Substitutions in a nanobody against a WXG100 family protein

The target is a WXG100 family type VII secretion target from Acetobacteraceae: MTVDDQAIVQEQLRQALDAFQKLQTLVLDAHRRLKGLPPAQVEAFWNGQGRRIDATLRSSAMQVEAAFKAFSATGQVASAKDRHLVTEARRYLAEGP

The starting binder is a nanobody (VHH): QVQLVESGGGLVQAGGTLKLSCAASGSTSGIIIMAWYRQAPGKQRELVASITSGGLTNYADSVKGRFTISKDNAENTLYLRMNSLKPEDTAVYYCKALSKERGRLYSYWGQGTQVTVSS

Modelled complex:
């Protein structure tokens, strides 16, 4: 294992976390825009676009998990901020659809 | 255990293009990084490009915009497409895999393939 290997998995984790955080922001924004709308409209959104959003976020969370496992295998320790995001990704995966 | 075999090296004129291949065989499911390294005469081996199992790519500054790393997961084959080749790209190019097996990390290296860029 080389210094290059550590840098490679560190960058993989950084990019995975960035992508996941951006998707979380999109989901939170969607929830804010749907607040106060009639229940039928909210349900229609989640049955349509919401399923794609959920699948994309779930795929992103899986990428975070894989990236964090690779990062940790090299003996590196993630920052508190990054560990928080990893925890959120893991919680999302554990909660199911 | 992983075995790596490079191919596609050769002699090419400056400005030319080459595509290197690295066939991976054996217990490849644990691979977390694949990379191309190169070693020019009298110099230390240097990282050229890498790709993770998640698809994240990285490049040395000297090759950005000219080289593209990719992999074919169905064929377990790593590629390096090298465009706009320069004499300073002349080196032996090595394929490397970092694999996690039973909680430990193992590095596997190919035998290398020569790339020679004439001016």
């Amino acid at each position: 294992m080389t210094v290059d290997d550590q840098a490679i998995v560190q960058e993989q984790l950084r990019q995975a976390l960035d992508a996941f955080q951006k998707l979380q922001t999109l989901v939170l924004d969607a929830h804010r825009r749907l607040k106060g709308l009639p229940p039928a409209q909210v349900e229609a959104f989640w049955n349509g676009q919401g399923r794609r959003i959920d699948a994309t976020l779930r795929s992103s969370a899986m990428q975070v998990e894989a990236a964090f496992k690779a990062f940790s295998a090299t003996g590196q320790v993630a920052s508190a901020k990054d560990r928080h995001l990893v925890t959120e990704a893991r919680r999302y995966l554990a909660e199911g659809p | 255990q992983v075995q790596l075999v490079e191919s596609g090296g050769g002699l090419v004129q400056a400005g030319g293009t080459l595509k290197l291949s690295c066939a991976a065989s054996g217990s490849t499911s644990g691979i977390i990084i694949m990379a191309w390294y190169r070693q020019a005469p009298g110099k230390q081996r240097e990282l050229v490009a890498s790709i993770t199992s998640g698809g994240l790519t990285n490049y040395a500054d000297s090759v950005k915009g000219r080289f593209t790393i990719s992999k074919d997961n169905a064929e377990n084959t790593l590629y390096l497409r090298m465009n706009s080749l320069k004499p300073e790209d002349t080196a032996v190019y090595y394929c490397k895999a970092l694999s996690k097996e039973r909680g430990r990390l193992y590095s596997y290296w190919g035998q290398g393939t020569q790339v020679t860029v004439s001016s």

The site on the target comprises Met1 and Thr2 in the N-terminal loop and helical stretches from Asp4 to Gln12 and from Gln63 to Thr74. It mixes acidic groups (Asp4, Asp5, Glu11) with nonpolar surface (Ile8, Val9 and several alanines). Numbering runs sequentially along each chain and follows no antibody scheme. All structures and effects on binding come from computation, with nothing measured. Each mutant is built from and compared with the baseline, the best design so far.

What happens with asparagine in place of Ile33 in the binder's CDR1 and glutamine in place of Ser50 in CDR2?

Result: Predicted affinity is far lower. Ile33 rests against target Asp5, Ile8 and Val9, and Ser50 against the same Ile8. The mutant cannot be placed reliably. Polar amides probably suit this largely nonpolar patch poorly, though the two effects cannot be separated.

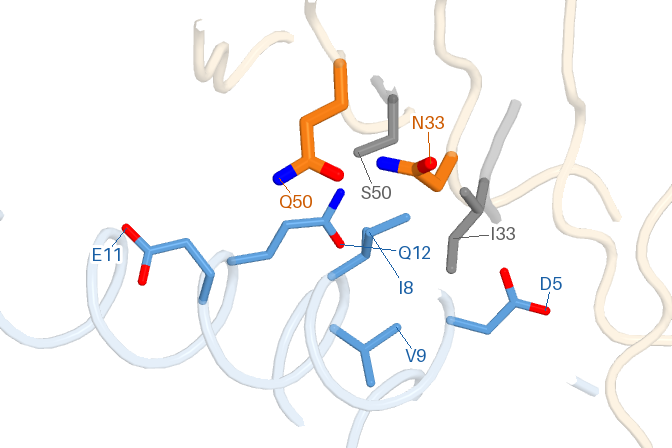
Asparagine for Ile33 and glutamine for Ser50 near target Ile8 and Val9, with old side chains gray, new ones orange and target residues blue. Throughout, dashed lines are the polar contacts of just the one model drawn; the text follows the consensus of the predictions, so the two can differ.

What follows from alanine in place of Gly54 in CDR2 and glutamate in place of Ser107 in CDR3?

Result: Predicted affinity is essentially unchanged, and the baseline stands. The backbone hydrogen bond from Gly54 to target Gln12 fades to a glancing contact. Ser107 only grazes the target, whereas Glu107 hydrogen-bonds to the backbone of target Met1 but brings negative charge near target Asp5. Gains and losses may cancel.

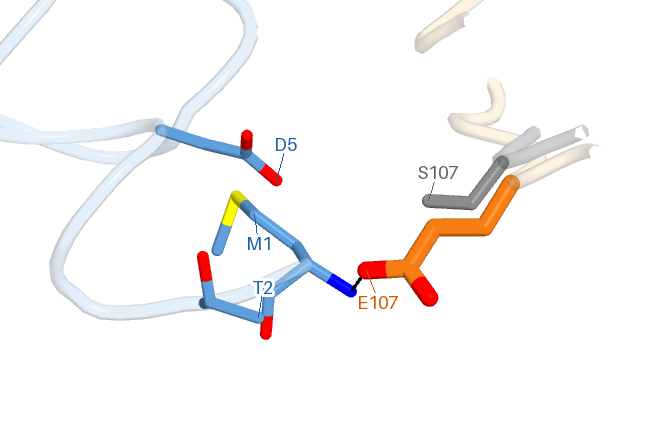
Glutamate in place of Ser107, near target Met1, Thr2 and Asp5.

How does leucine in place of Ile33 fare?

Result: The mutant is predicted to bind more weakly. Where isoleucine packs against target Asp5, Ile8 and Val9, leucine yields no dependable arrangement. These isomers are similarly hydrophobic, so the position of the branch probably matters.

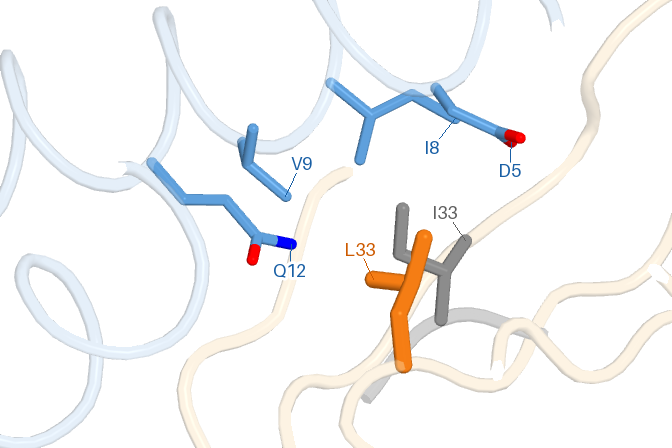
Leucine in place of Ile33, beside target Asp5, Ile8 and Val9.

What does tyrosine in place of Leu105 in CDR3 do?

Result: The mutant is far less likely to bind, by the model. Leu105 lies against target Met1, Ala73 and Thr74. The mutant's position is uncertain, but a rigid ring with a polar tip may be too much for that space.

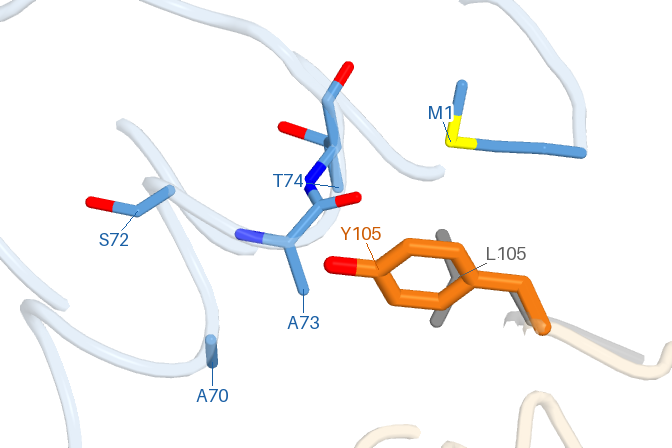
Tyrosine in place of Leu105, overlaid on the baseline pose near target Met1, Ala73 and Thr74.

What is the effect of arginine in place of Asn58 in CDR2?

Result: The mutant is predicted to bind more tightly and becomes the baseline. Asn58 scarcely reaches target Ile8 and Glu11, while Arg58 forms a salt bridge with that glutamate. Length and positive charge together plausibly explain the gain.

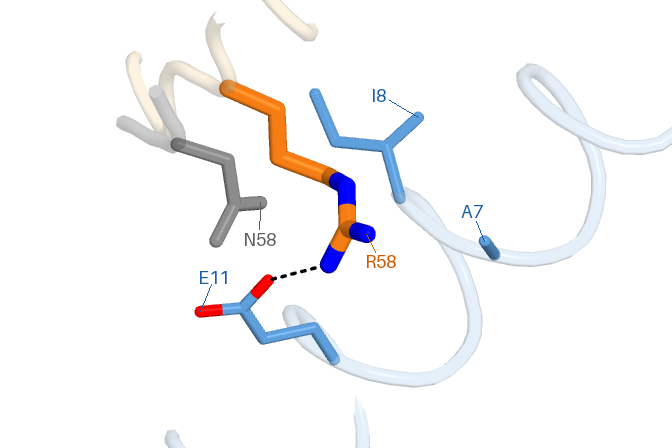
Arginine in place of Asn58, with target Ala7, Ile8 and Glu11.

What comes of valine in place of Ile33 together with asparagine in place of Arg58?

Result: The pair is computed to be strongly unfavorable, and no trustworthy complex emerges. Asparagine gives up the charge that pairs with target Glu11, and valine offers less surface to target Asp5, Ile8 and Val9. The reversion probably accounts for some of the loss, but valine's share is unknown.

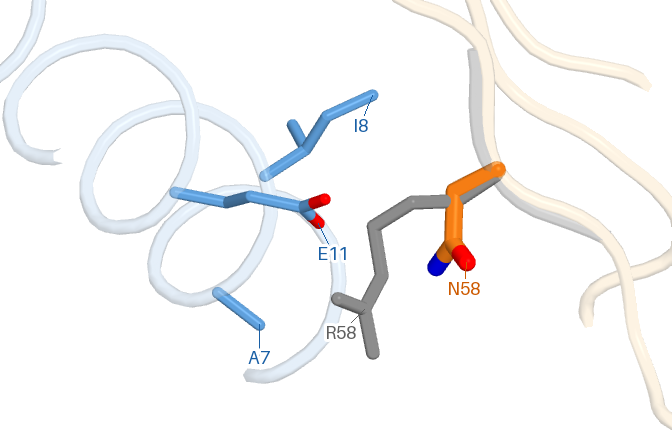
Asparagine in place of Arg58, overlaid on the baseline pose near target Ile8 and Glu11.

With Arg58 present, how does leucine in place of Ile33 fare?

Result: Predicted affinity is much lower. Isoleucine's fit against target Asp5, Ile8 and Val9 again gives way to an unresolved binding mode. The arginine apparently cannot make up for a changed shape here.

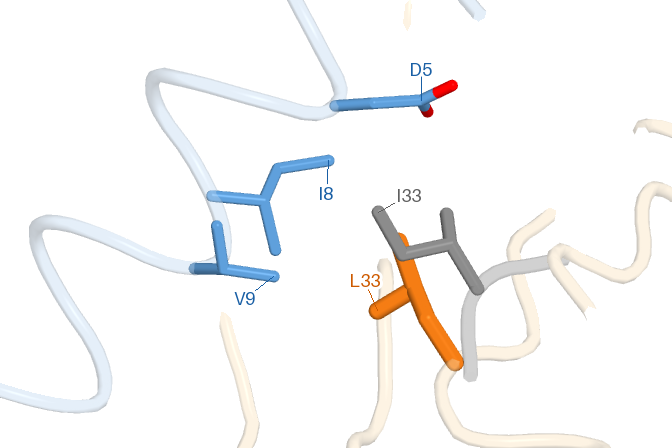
Leucine in place of Ile33, with target Asp5, Ile8 and Val9.

What happens with histidine in place of Thr52 in CDR2?

Result: The mutant is predicted to bind far more weakly. Thr52 both leans on target Gln12 and hydrogen-bonds to it, while the histidine mutant has no well-defined placement. An imidazole ring may be hard to fit where a compact, branched side chain sits.

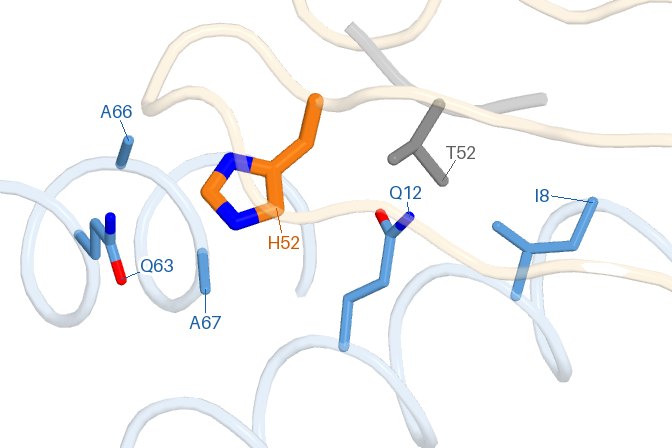
Histidine in place of Thr52, among target Ile8, Gln12 and Ala67.

What about asparagine in place of Ile33, combined with leucine in place of Lys100 in CDR3?

Result: By the model, this mutant is less likely to bind. In the baseline, Ile33 covers target Asp5, Ile8 and Val9, and Lys100 meets target Ala73. The new contacts are too uncertain to describe. The loss fits the earlier changes at binder position 33, but leucine's own effect is not isolated.

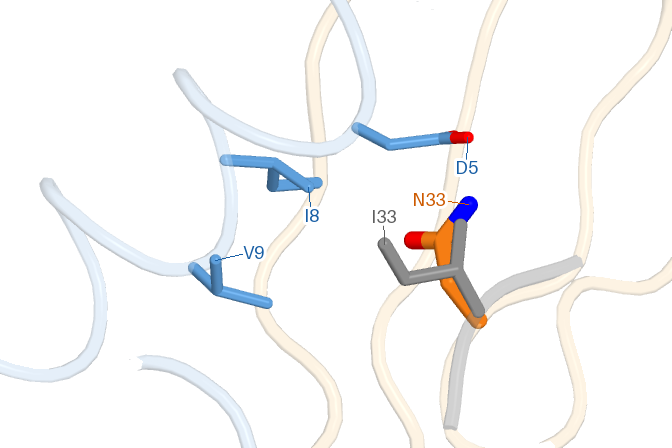
Asparagine in place of Ile33, overlaid on the baseline pose near target Asp5, Ile8 and Val9.

What does asparagine in place of Lys96 in CDR3 do?

Result: The substitution is computed to be highly unfavorable. Lys96 forms a salt bridge with target Asp5, which a short, neutral amide cannot reproduce. The mutant has no reliable pose to inspect, but the missing charge pair is the likely cause.

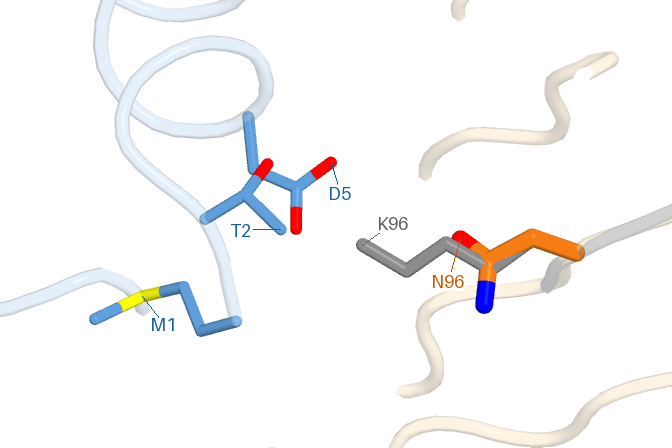
Asparagine in place of Lys96, overlaid on the baseline pose near target Met1, Thr2 and Asp5.

What follows from isoleucine in place of Thr52 and aspartate in place of Ser107?

Result: Predicted affinity is higher, and both join Arg58 in the baseline. Ile52 loses threonine's hydrogen bond but still lies against target Gln12 and now reaches target Ala67 and Ala70. Asp107 keeps the hydrogen bond that Ser107 by this stage makes to the backbone of target Met1, while placing its charge near target Asp5.

Elsewhere, binder Ile32 gains contact with target Ala73, and binder Leu47 with target Ile8. Binder Leu56 trades packing on target Glu11 for a backbone hydrogen bond to target Gln12, and binder Leu105 leaves target Ala73. Wider nonpolar packing is a plausible explanation, though neither substitution is tested alone.

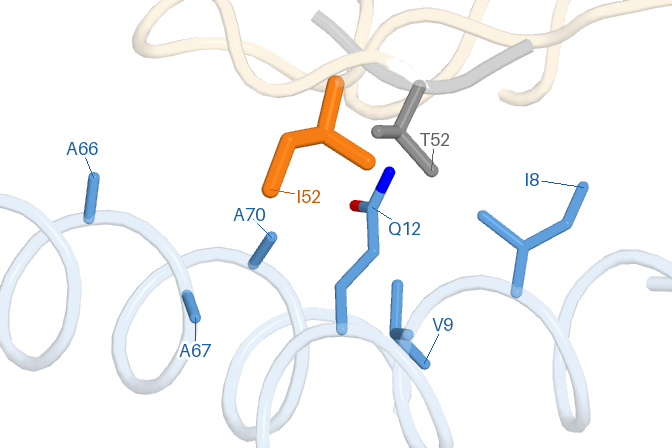
Isoleucine in place of Thr52, with target Gln12, Ala67 and Ala70.

How does isoleucine in place of Leu56 in CDR2 fare?

Result: The mutant is predicted to bind more weakly. Ile56 retains the backbone hydrogen bond and packing at target Gln12 but loses leucine's contacts with target Gln63 and Ala67. Branching nearer the backbone seems to leave it unable to span both helical stretches.

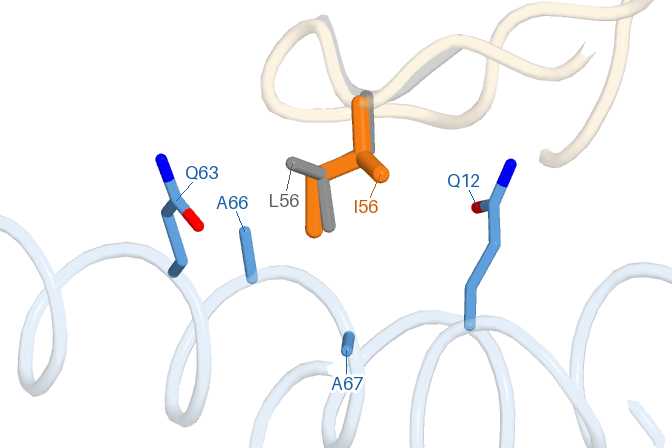
Isoleucine in place of Leu56, near target Gln12, Gln63 and Ala67.

What is the effect of methionine in place of Ile32 in CDR1?

Result: Predicted affinity is far lower. Met32 touches target Ala70 and Ala73 as isoleucine does, but binder Ile52 loses target Ala70, binder Leu105 loses target Thr74, and binder Lys100 loses a hydrogen bond to the backbone of target Ala73. The longer side chain may hold this helix away from the other loops.

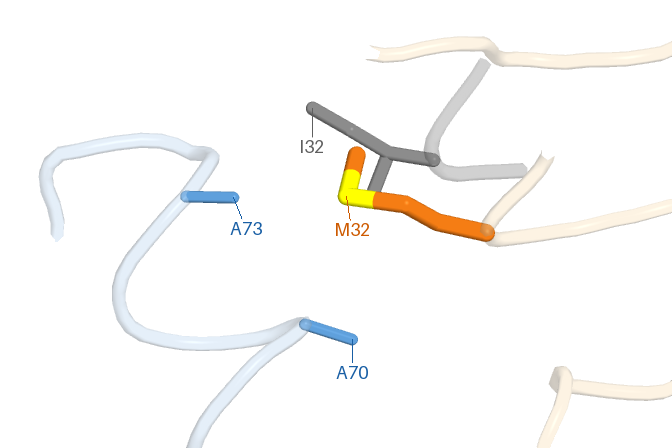
Methionine in place of Ile32, beside target Ala70 and Ala73.

What happens with glutamate in place of Arg58?

Result: The mutant is much less likely to bind, by the model, and its orientation is unsettled. Arg58 lies along target Glu11 and pairs with its charge. Glutamate would set acid against acid, so repulsion is a reasonable inference that fits the predicted preference for arginine over asparagine.

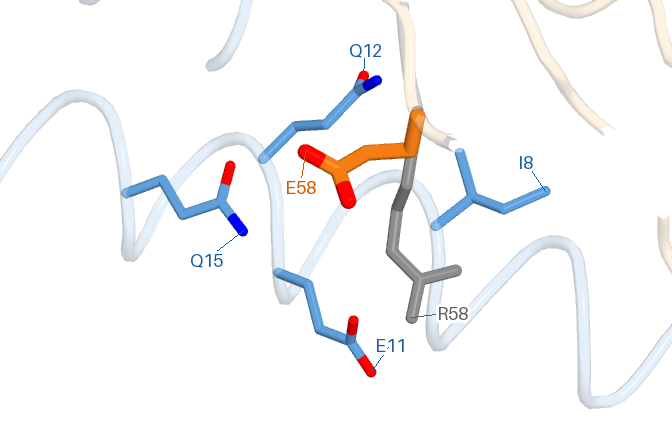
Glutamate in place of Arg58, overlaid on the baseline pose near target Glu11, Gln12 and Gln15.

What does leucine in place of Ser53 in CDR2 do?

Result: The substitution is computed to be unfavorable. Ser53 brushes target Ala66 and Ala70, Leu53 brushes only the former, and binder Leu56 loses contact with target Gln63. The added bulk finds no new packing and may disturb the loop.

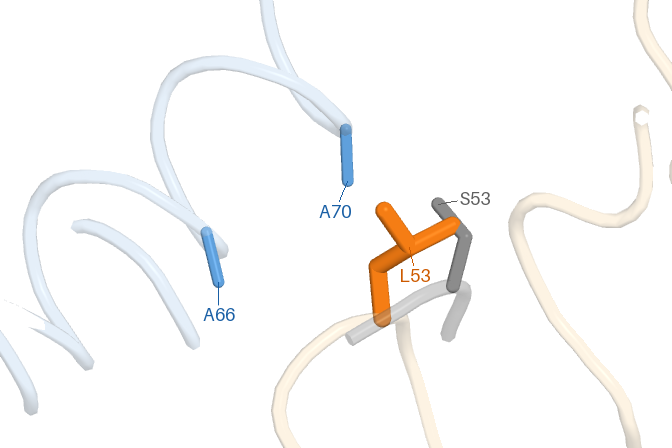
Leucine in place of Ser53, near target Ala66 and Ala70.

How does phenylalanine in place of Leu98 in CDR3 fare?

Result: The mutant is predicted to bind much more weakly. Phe98 keeps leucine's contacts with target Met1 and Asp5 and adds target Thr74. However, binder Leu105 loses that threonine, binder Ile52 leaves target Ala70, and the hydrogen bond from binder Lys100 to target Ala73 disappears. The ring seems to gain its contact by displacing others.

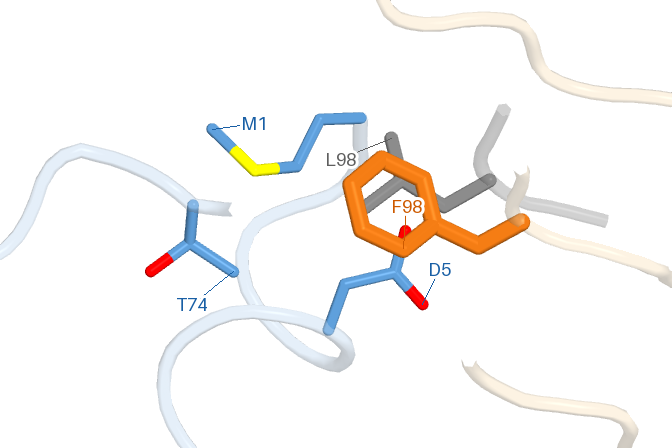
Phenylalanine in place of Leu98, with target Met1, Asp5 and Thr74.

What comes of methionine in place of Ile52?

Result: Predicted affinity is sharply lower. Met52 stays on target Gln12 but exchanges target Ala67 and Ala70 for Ile8 and Val9. Binder Ile32 loses target Ala70 and Ala73, and binder Ile33 loses target Val9. Binder Tyr37 gains a hydrogen bond to target Thr2 and binder Leu105 regains target Ala73, apparently too little to offset the disrupted CDR1 packing.

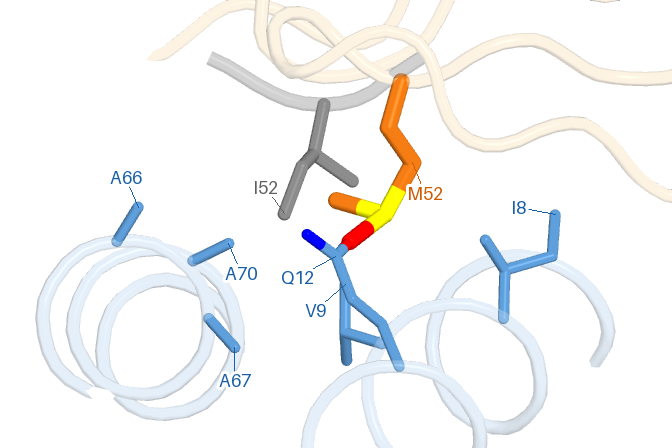
Methionine in place of Ile52, among target Ile8, Val9, Gln12 and Ala70.

What follows from asparagine in place of Arg58 and serine in place of Asp107?

Result: The mutant is less likely to bind, by the model. The salt bridge to target Glu11 and the hydrogen bond to the backbone of target Met1 both give way to faint contacts. Arginine's earlier gain as a single substitution suggests its removal matters here, while the value of Asp107 remains open.

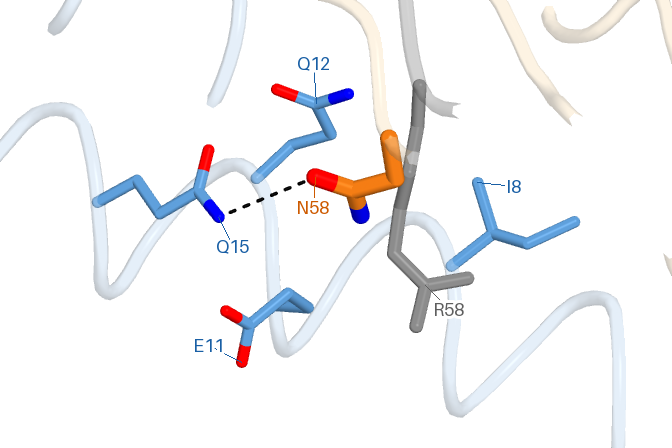
Asparagine in place of Arg58, near target Ile8, Glu11, Gln12 and Gln15.

What is the effect of valine in place of Gly55 in CDR2?

Result: The substitution is computed to be favorable and is kept. Neither residue makes lasting contact with the target. Binder Ile52, however, adds target Ile8 and Val9, and binder Leu56 adds target Ala66 while losing its backbone hydrogen bond to target Gln12. Direct contacts do not explain the gain; valine may restrict the loop so that its neighbors pack better.

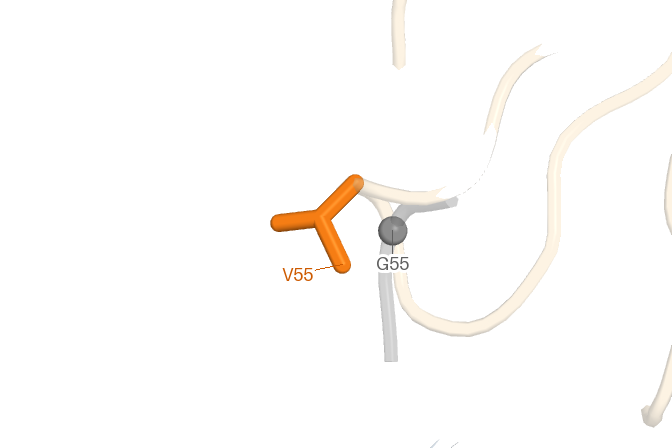
Valine in place of Gly55, with no target residue near enough to draw.

The best design overall carries Ile52, Val55, Arg58 and Asp107: QVQLVESGGGLVQAGGTLKLSCAASGSTSGIIIMAWYRQAPGKQRELVASIISGVLTRYADSVKGRFTISKDNAENTLYLRMNSLKPEDTAVYYCKALSKERGRLYDYWGQGTQVTVSS

It is predicted to bind far more tightly than the starting nanobody, although its interface is modelled with only moderate confidence.

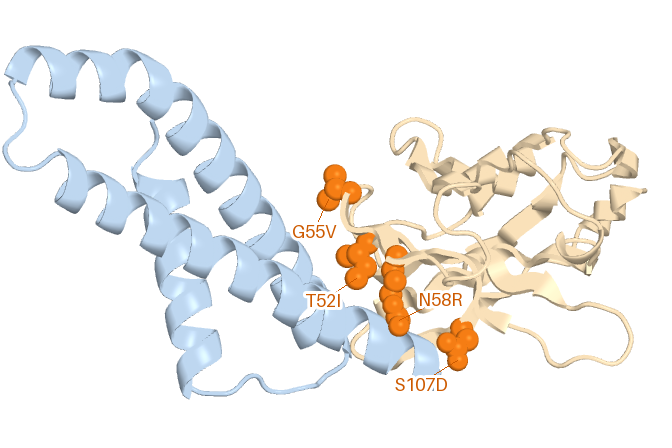
The final complex, with the target pale blue, the binder pale orange and side chains that differ from the start as orange spheres.

Against this target, the predictions favor a closely fitted aliphatic core. Binder Ile33 and Ile52 cover target Ile8 and Val9, binder Ile32 meets target Ala70 and Ala73, and binder Leu56 spans the helical stretches. Binder Leu98 and Leu105 gather around target Met1, and valine at binder position 55 appears to help indirectly. Framework Tyr37 and Leu47 contact target Asp4 but are never varied.

Around that core, the predictions favor long, positive side chains opposite the acids: binder Lys96 for target Asp5 and binder Arg58 for target Glu11. Binder Lys100 and Asp107 hydrogen-bond to the target backbone, though their separate worth is unknown.

The predictions disfavor neutralizing either salt bridge, an acid at binder position 58, rings at 52, 98 or 105, methionine at 32 or 52, and leucine at 53. Even exchanging leucine and isoleucine at 33 or 56 lowers predicted affinity, so a side chain here appears to need a matching shape as well as nonpolar character.